Client: What chemical problem does this site pose for a binder?

Consultant: The target is an acyl carrier protein from Verrucomicrobiota, and the site is a mostly helical surface where leucines and a valine lie among aspartates and glutamates. A binder has to cover greasy side chains without stranding the nearby charges away from water.

Client: The target sequence is MKLEELRATIADLFEIEGSSLTLETPFQDQGVYDSLKVVLLMAELEDQAGLSVPPEKTQELQTLQDILTFAREQGKPIEE

The starting nanobody is QVQLQESGGGLVQAGGSLRLSCAASGSTLNIKAMGWYRQAPGKEREFVAGIFRDGLIAYADSVKGRFTISRDNDTVYLQMNSLKPEDTAVYYCAAFVRSPGSTGRIKKYWGQGTQVTVSS

Structure prediction before any mutation:
Amino acid sequence: MKLEELRATIADLFEIEGSSLTLETPFQDQGVYDSLKVVLLMAELEDQAGLSVPPEKTQELQTLQDILTFAREQGKPIEE
Amino acid sequence: QVQLQESGGGLVQAGGSLRLSCAASGSTLNIKAMGWYRQAPGKEREFVAGIFRDGLIAYADSVKGRFTISRDNDTVYLQMNSLKPEDTAVYYCAAFVRSPGSTGRIKKYWGQGTQVTVSS
Repeated sequence: MKLEELRATIADLFEIEGSSLTLETPFQDQGVYDSLKVVLLMAELEDQAGLSVPPEKTQELQTLQDILTFAREQGKPIEE
Repeated sequence: QVQLQESGGGLVQAGGSLRLSCAASGSTLNIKAMGWYRQAPGKEREFVAGIFRDGLIAYADSVKGRFTISRDNDTVYLQMNSLKPEDTAVYYCAAFVRSPGSTGRIKKYWGQGTQVTVSS
């Protein structure tokens, strides 16, 4: 999985305009937390990047940068 | 393509119960998850409950302990107990389908919605 594929997946899933989705853009803002979309994203990370995100870590992965850092820590970096 | 058919909405007194159903048809083998969203007048659509193909379940905090989602094949149900006037909304069924191809994109399909009205 490439960085641009991950960006497109997140943009589509969370309904974020692609030009607004930077490395530091939070996927979800204040008030309304959609845990279904989070689990769908974690499933895509496993299917497409081989990343198994522990349940306790899911709340820590709020941006593209968080995912890139996690992938590097797991020895499975997401390349541009 | 996936088509979604909701049923079970209606008018109910506060404290009452309703059970919503959503039947999926078409290319259902690629459905990764199904769930319920709701939209009250003048508000944005919000997540209510979801169920994954593997049986994992998620709820919005506002409905935990009162609502139960379940699935039988390609039909999902939402049992709504202890209903409150603030639960009044149009309830939409959603299906999340992974499109075939290298992009891995997830496509969303929506039902037409079913009205739930909770009177005090």

How do they meet?

Consultant: All the structures are predictions, and every verdict on binding is computed from them, not measured. Numbering runs sequentially along each chain, without an antibody scheme. The binder's framework residues Tyr37 and Phe47 rest against target Asp34 and Leu36, with Tyr37 hydrogen-bonding to the aspartate. CDR2 and CDR3 supply the other main contacts. Each round swaps binder residues in the template, the best design so far.

Client: The first round is I106K, in CDR3. What happens?

Consultant: Ile106 lies against target Glu44. The swap is predicted to impair binding, and the model cannot place the variant reliably. Lysine might seem a natural partner for glutamate, but this spot may need a nonpolar side chain.

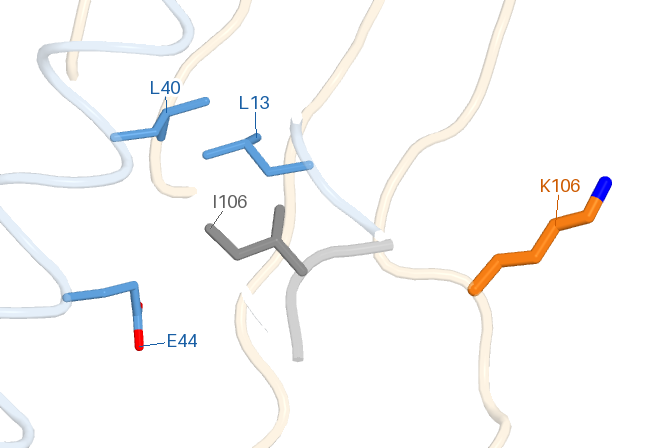
I106K, overlaid on the earlier pose, near target Leu13, Leu40 and Glu44, with the old side chain gray, the new one orange and target residues blue. Throughout, dashed lines are the polar contacts of just the one model drawn; only those that persist from model to model count as bonds in the text.

Client: What about R98H+R105D, both in CDR3?

Consultant: Arg98 forms a salt bridge with target Glu44, while Arg105 bridges to target Asp12 and touches Ala8. Predicted binding is reduced, with no dependable pose. Losing two positive charges and adding a negative one probably suits this acidic surface poorly, though the swaps cannot be judged separately.

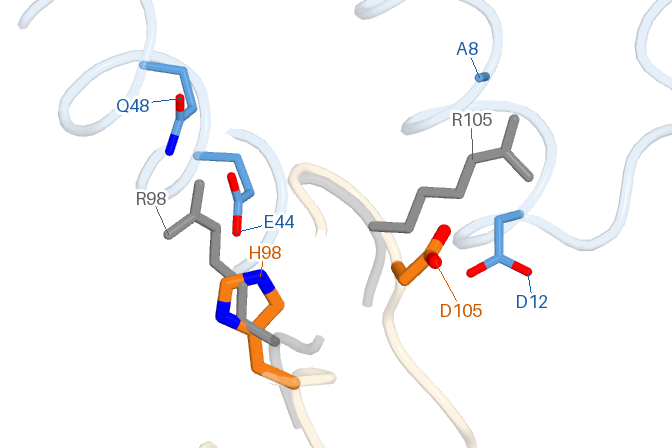
R98H+R105D with target Ala8, Asp12, Glu44 and Gln48.

Client: And G50E+R98Y?

Consultant: Gly50, in CDR2, only grazes target Leu36, and Arg98 has its bridge to Glu44. This variant underperforms in silico, and its placement is uncertain. Glutamate may crowd the leucine with a charged group, and tyrosine cannot form a salt bridge. Either could be responsible.

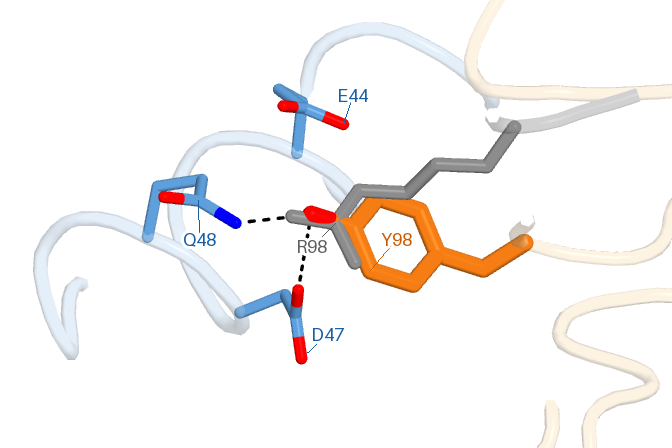
R98Y with target Glu44, Asp47 and Gln48.

Client: How does F96W+K108H fare?

Consultant: Both are in CDR3. Phe96 covers target Leu13, Leu36 and Leu40, while Lys108 pairs with target Glu15 but sits near the like charge of target Lys37. Predicted binding is about unchanged, so the template stays. Trp96 keeps Leu36 and Leu40 but loses Leu13, and His108 touches Glu15 without the bridge or the repulsion. A larger aromatic seems tolerable, unless the two effects cancel.

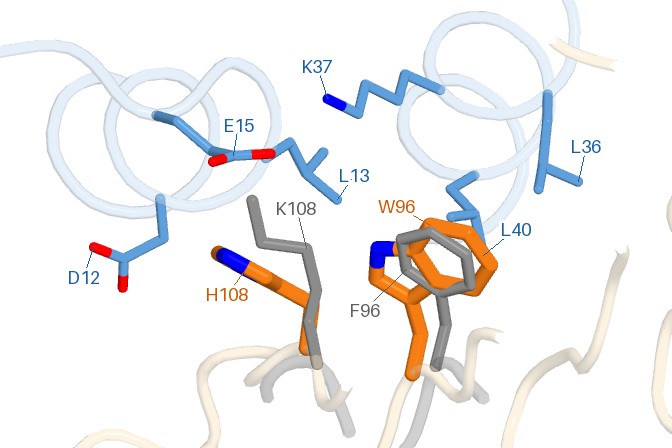
F96W+K108H with target Leu13, Glu15, Leu36, Lys37 and Leu40.

Client: Next is S102K+I106S, again in CDR3.

Consultant: Ser102 has no lasting contact with the target, and Ile106 leans on Glu44. The pair is less likely to bind, by the model, which finds no convincing arrangement. A second polar replacement at 106 fits a need for nonpolar bulk there, although Lys102 could also contribute.

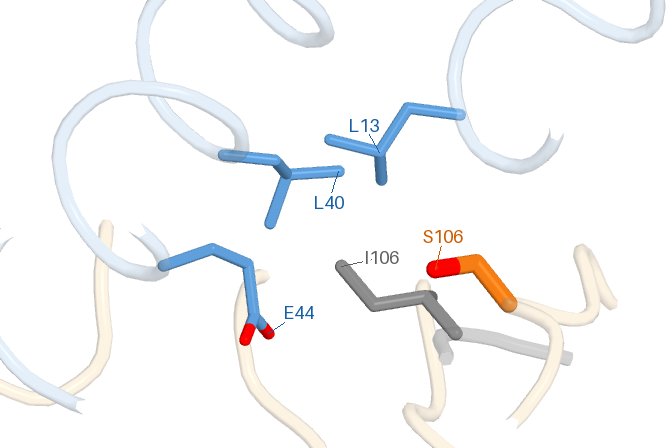
I106S with target Leu13, Leu40 and Glu44.

Client: What does G104F+K108T do in the same loop?

Consultant: Gly104 just brushes target Thr9 and Glu44, and Lys108 sits between attraction to Glu15 and repulsion from Lys37. Together the swaps are predicted to boost binding, and this becomes the template. Phe104 rests on target Gln48, Thr108 makes no regular contact, and binder Ile106 now reaches target Leu40. Added surface or relief from repulsion could explain it, but neither swap is isolated.

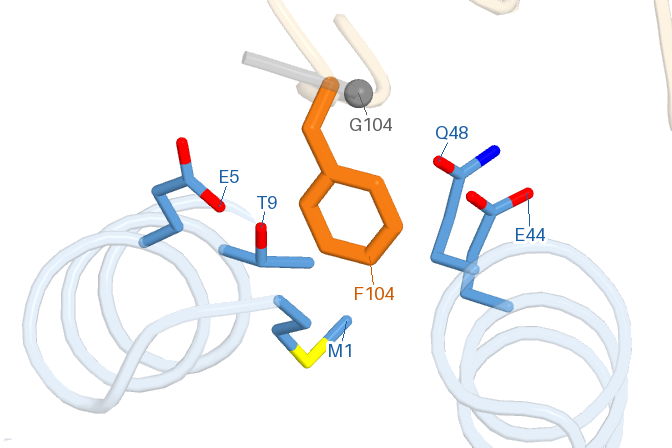
G104F with target Met1, Glu5, Thr9, Glu44 and Gln48.

Client: From there, F96L+R105G?

Consultant: In this template Phe96 contacts target Leu13, Leu36, Lys37 and Leu40, and Arg105 still meets Ala8 and Asp12. Predicted binding is sharply reduced, and no trustworthy complex emerges. Leucine may cover the patch less fully than a ring, while glycine removes a salt bridge and may loosen the loop.

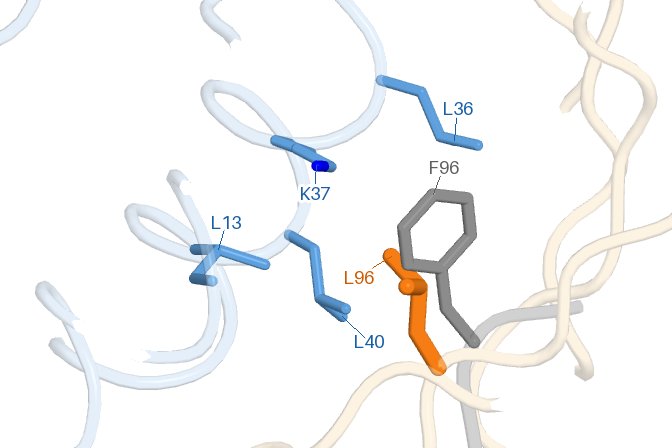
F96L with target Leu13, Leu36, Lys37 and Leu40.

Client: What if R105H is the only swap?

Consultant: That replaces the arginine touching target Ala8 and bridging to Asp12. Predicted binding holds about level, and the template keeps arginine. His105 only skims target Thr9 and Asp12, so the bridge appears dispensable. This casts suspicion on F96L in the previous round, though glycine could do harm that histidine does not.

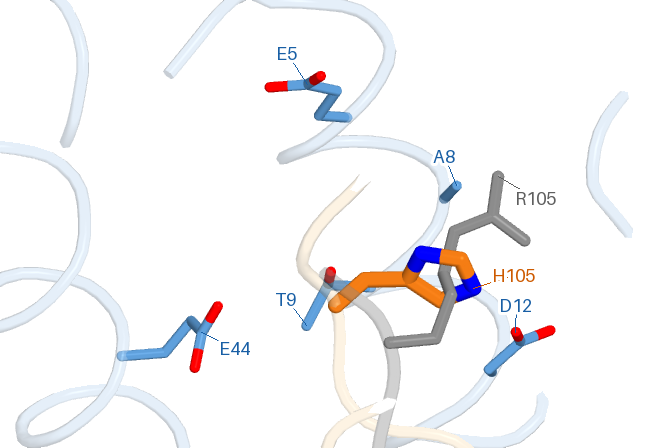
R105H with target Glu5, Ala8, Thr9, Asp12 and Glu44.

Client: Then F52Y+R98N?

Consultant: Phe52, in CDR2, sits on target Leu36, Val39 and Leu40, and Arg98 now bridges to both Glu44 and Asp47. The combination is predicted to diminish binding. Tyr52 loses Leu36 and Asn98 has no sustained contact, although binder Phe104 picks up target Glu5. The lost salt bridges are a plausible cause, but the tyrosine may share the blame.

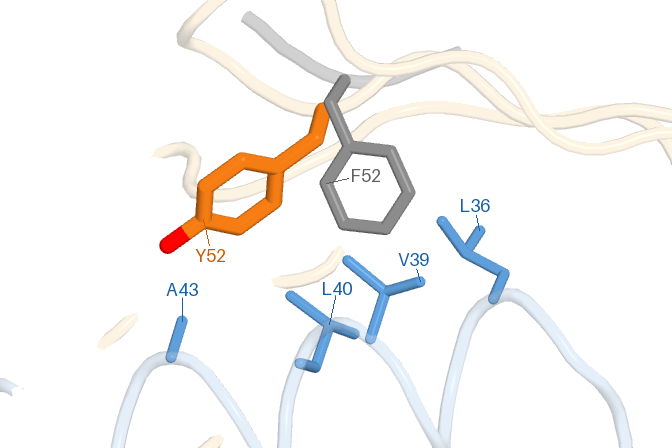
F52Y with target Leu36, Val39, Leu40 and Ala43.

Client: How about F96A+I106L?

Consultant: Phe96 spans the three target leucines and Lys37, while Ile106 touches Leu40 and Glu44. The variant underperforms badly in silico, and its docking is unresolved. Alanine probably leaves a hollow where the ring was. Leucine is a milder change, but its own effect is hidden here.

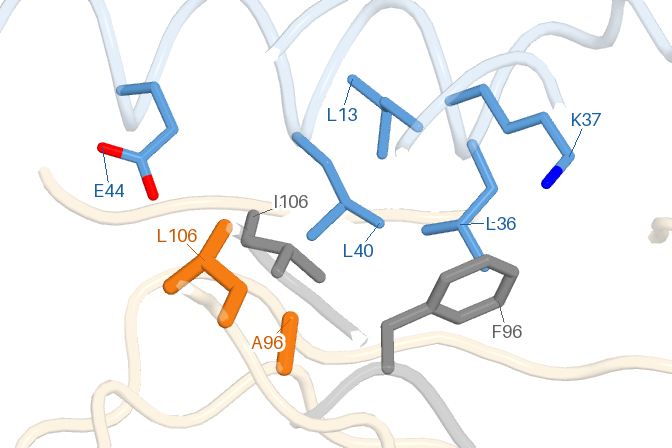
F96A+I106L with target Leu13, Leu36, Lys37, Leu40 and Glu44.

Client: What comes of F104M?

Consultant: Phe104 lies against target Gln48. With methionine, predicted binding is essentially the same, and phenylalanine stays. Met104 settles against target Asp12 instead, which suggests that this position needs neither a ring nor one particular partner.

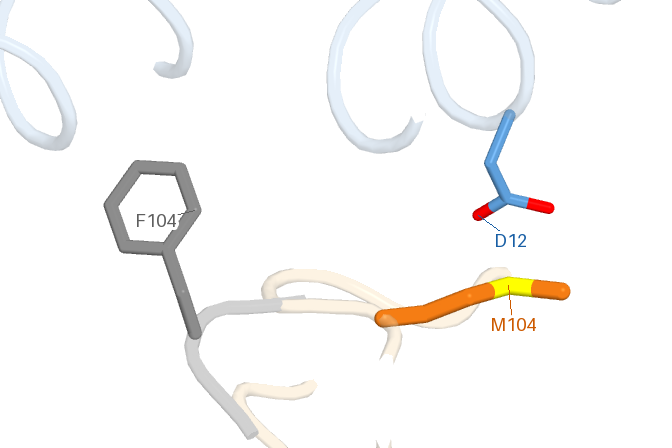
F104M with target Asp12, the old binder overlaid on the new pose.

Client: And R98K?

Consultant: Arg98 pairs with target Glu44 and Asp47. The variant is about as likely to bind, by the model, so the template is retained. Lys98 keeps both bridges and also lies along Glu44. Positive charge seems to be what counts, consistent with the setbacks when histidine, tyrosine or asparagine came in here alongside other swaps.

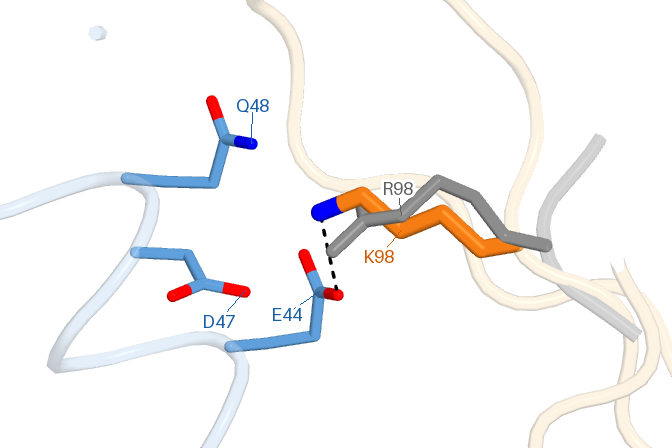
R98K with target Glu44, Asp47 and Gln48.

Client: What does the model make of F96R?

Consultant: The ring being replaced touches target Leu13, Leu36, Lys37 and Leu40. This swap is predicted to impair binding severely, leaving no credible pose. Arginine would put a charge among leucines and beside a lysine, so the target's overall acidity is probably no help at this spot.

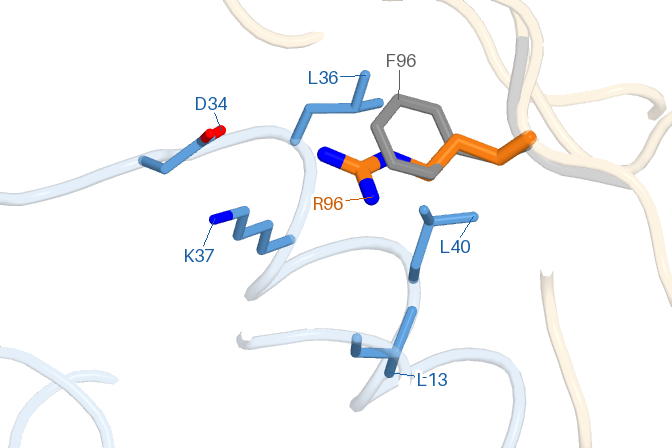
F96R with target Leu13, Asp34, Leu36, Lys37 and Leu40.

Client: And F96Y at the same position?

Consultant: Phe96 starts with those same four target partners. Tyrosine makes the design less likely to bind, by the model. It keeps all four, but binder Ile106 loses target Leu40. The hydroxyl may be awkward to bury or may nudge the loop, though the contacts alone do not settle it.

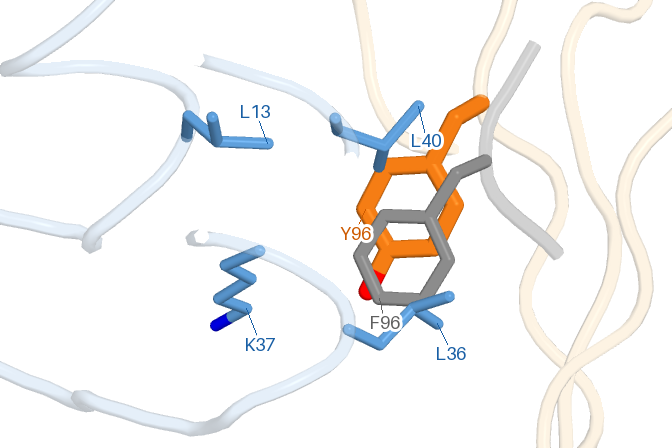
F96Y with target Leu13, Leu36, Lys37 and Leu40.

Client: Over in CDR1, what about A33F?

Consultant: Ala33 makes only glancing contact with target Leu36 and Leu40. Predicted binding is greatly reduced, and the model settles on no firm placement. A ring suits leucines chemically, so the likely trouble is lack of room.

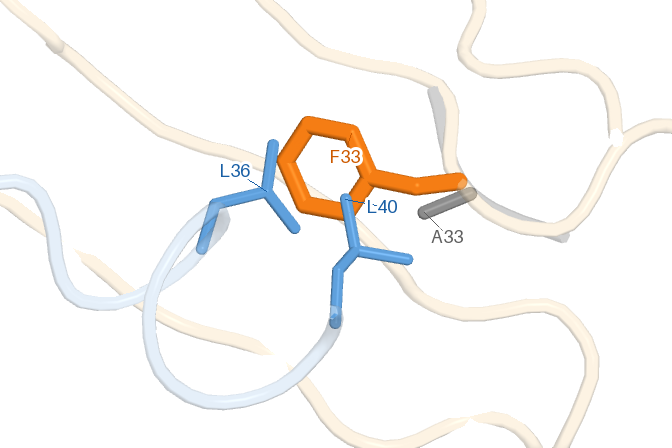
A33F, overlaid on the earlier pose, with target Leu36 and Leu40.

Client: How does F52V do?

Consultant: Phe52 covers target Leu36, Val39 and Leu40. The valine variant outperforms by a wide margin in silico and becomes the template. Val52 keeps Val39 and Leu40, while binder Lys32 gains a salt bridge to target Glu44, Ala33 meets Leu40 and Leu56 meets Val39. Binder Phe96 gives up target Leu13, and Ile106 gives up Leu40. The smaller side chain probably lets CDR1 and CDR2 sit closer.

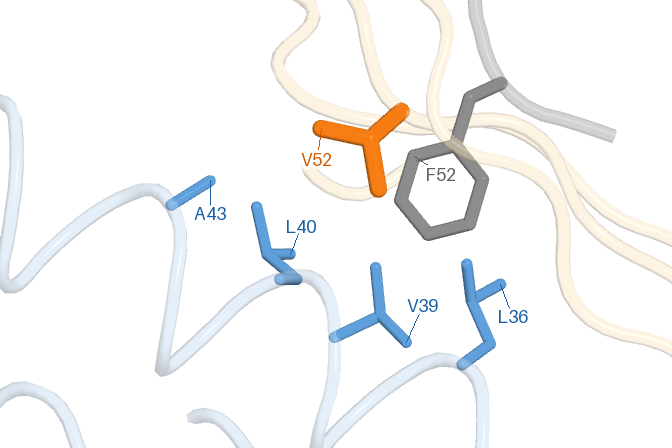
F52V with target Leu36, Val39, Leu40 and Ala43.

Client: On that template, A33P?

Consultant: Ala33 now rests on target Leu40. Proline is predicted to diminish binding. It keeps that contact, and binder Arg53 gains a bridge to target Asp47, but binder Lys32 loses its bridges to Glu44 and Asp47, and Ala58 leaves target Ser35. Proline's constrained backbone may pull the neighbouring lysine out of position.

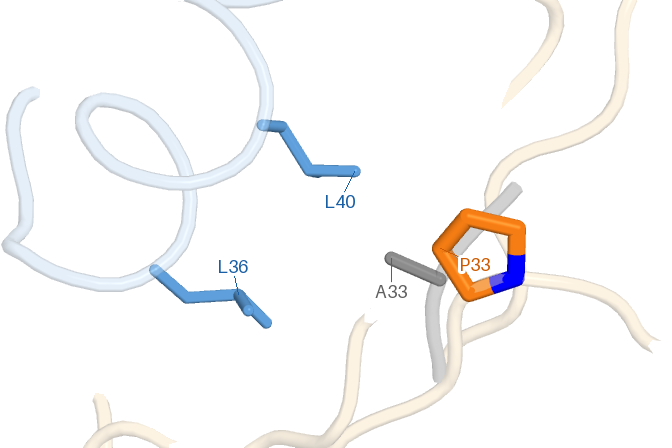
A33P with target Leu36 and Leu40.

Client: And K32R+S99N?

Consultant: Lys32, in CDR1, bridges to target Glu44 and Asp47, whereas Ser99, in CDR3, has no consistent partner. Predicted binding is improved, and both swaps enter the template. Arg32 keeps the bridges and adds close contact with Glu44, while Asn99 stays free of the target. Binder Arg98 now touches target Gln48, and Thr103 hydrogen-bonds to it. Arginine's broad charged tip may fit better, or asparagine may reshape CDR3; the pairing leaves that open.

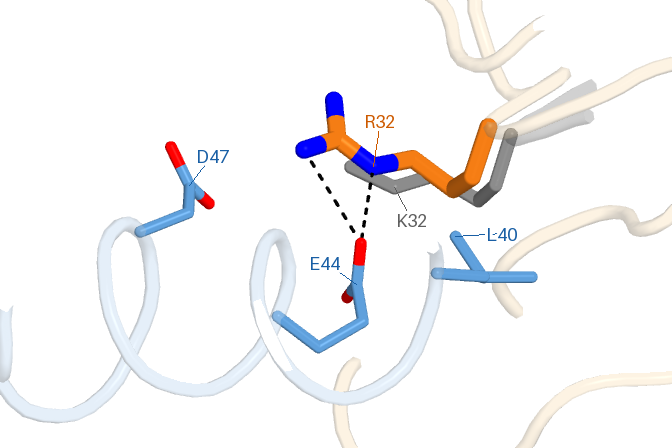
K32R with target Leu40, Glu44 and Asp47.

Client: Which design comes out best overall?

Consultant: That last template, carrying K32R+F52V+S99N+G104F+K108T. It is far more likely to bind than the start, by the model, and its interface is predicted with confidence. Its sequence is QVQLQESGGGLVQAGGSLRLSCAASGSTLNIRAMGWYRQAPGKEREFVAGIVRDGLIAYADSVKGRFTISRDNDTVYLQMNSLKPEDTAVYYCAAFVRNPGSTFRIKTYWGQGTQVTVSS

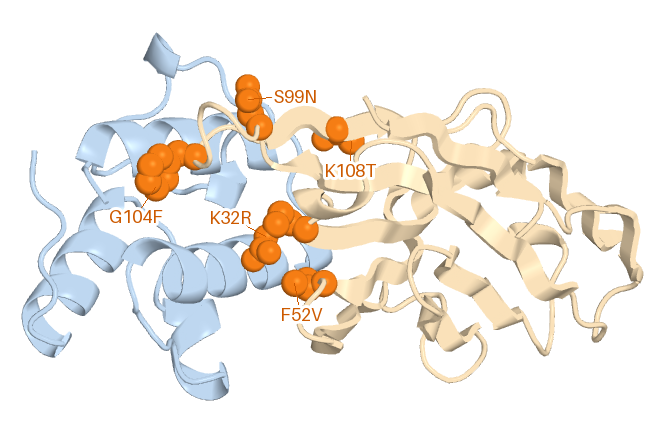
The final complex, with the target pale blue, the binder pale orange and side chains that differ from the start shown as orange spheres.

Client: So what does this target want from a binder?

Consultant: The predictions favor a closely fitted nonpolar centre over target Leu36, Val39 and Leu40. On the binder, that means phenylalanine at 96, with tryptophan perhaps tolerated, a compact valine at 52 and alanine at 33. Ile106 seems worth keeping against target Leu13 and Glu44, and framework Tyr37 and Phe47 continue to hold target Asp34.

At the rim, they favor arginine or lysine at binder positions 32 and 98, facing target Glu44 and Asp47, with Thr103 hydrogen-bonding to target Gln48. Binder position 104 accepts phenylalanine or methionine, and the salt bridges from 105 and 108 look optional.

They disfavor a charge or hydroxyl at 96, bulk or proline at 33, and lysine at 106. Paired swaps also caution against shrinking 96 or removing the charge at 98. Positive charge appears useful where it reaches an acidic partner without intruding on the leucine patch.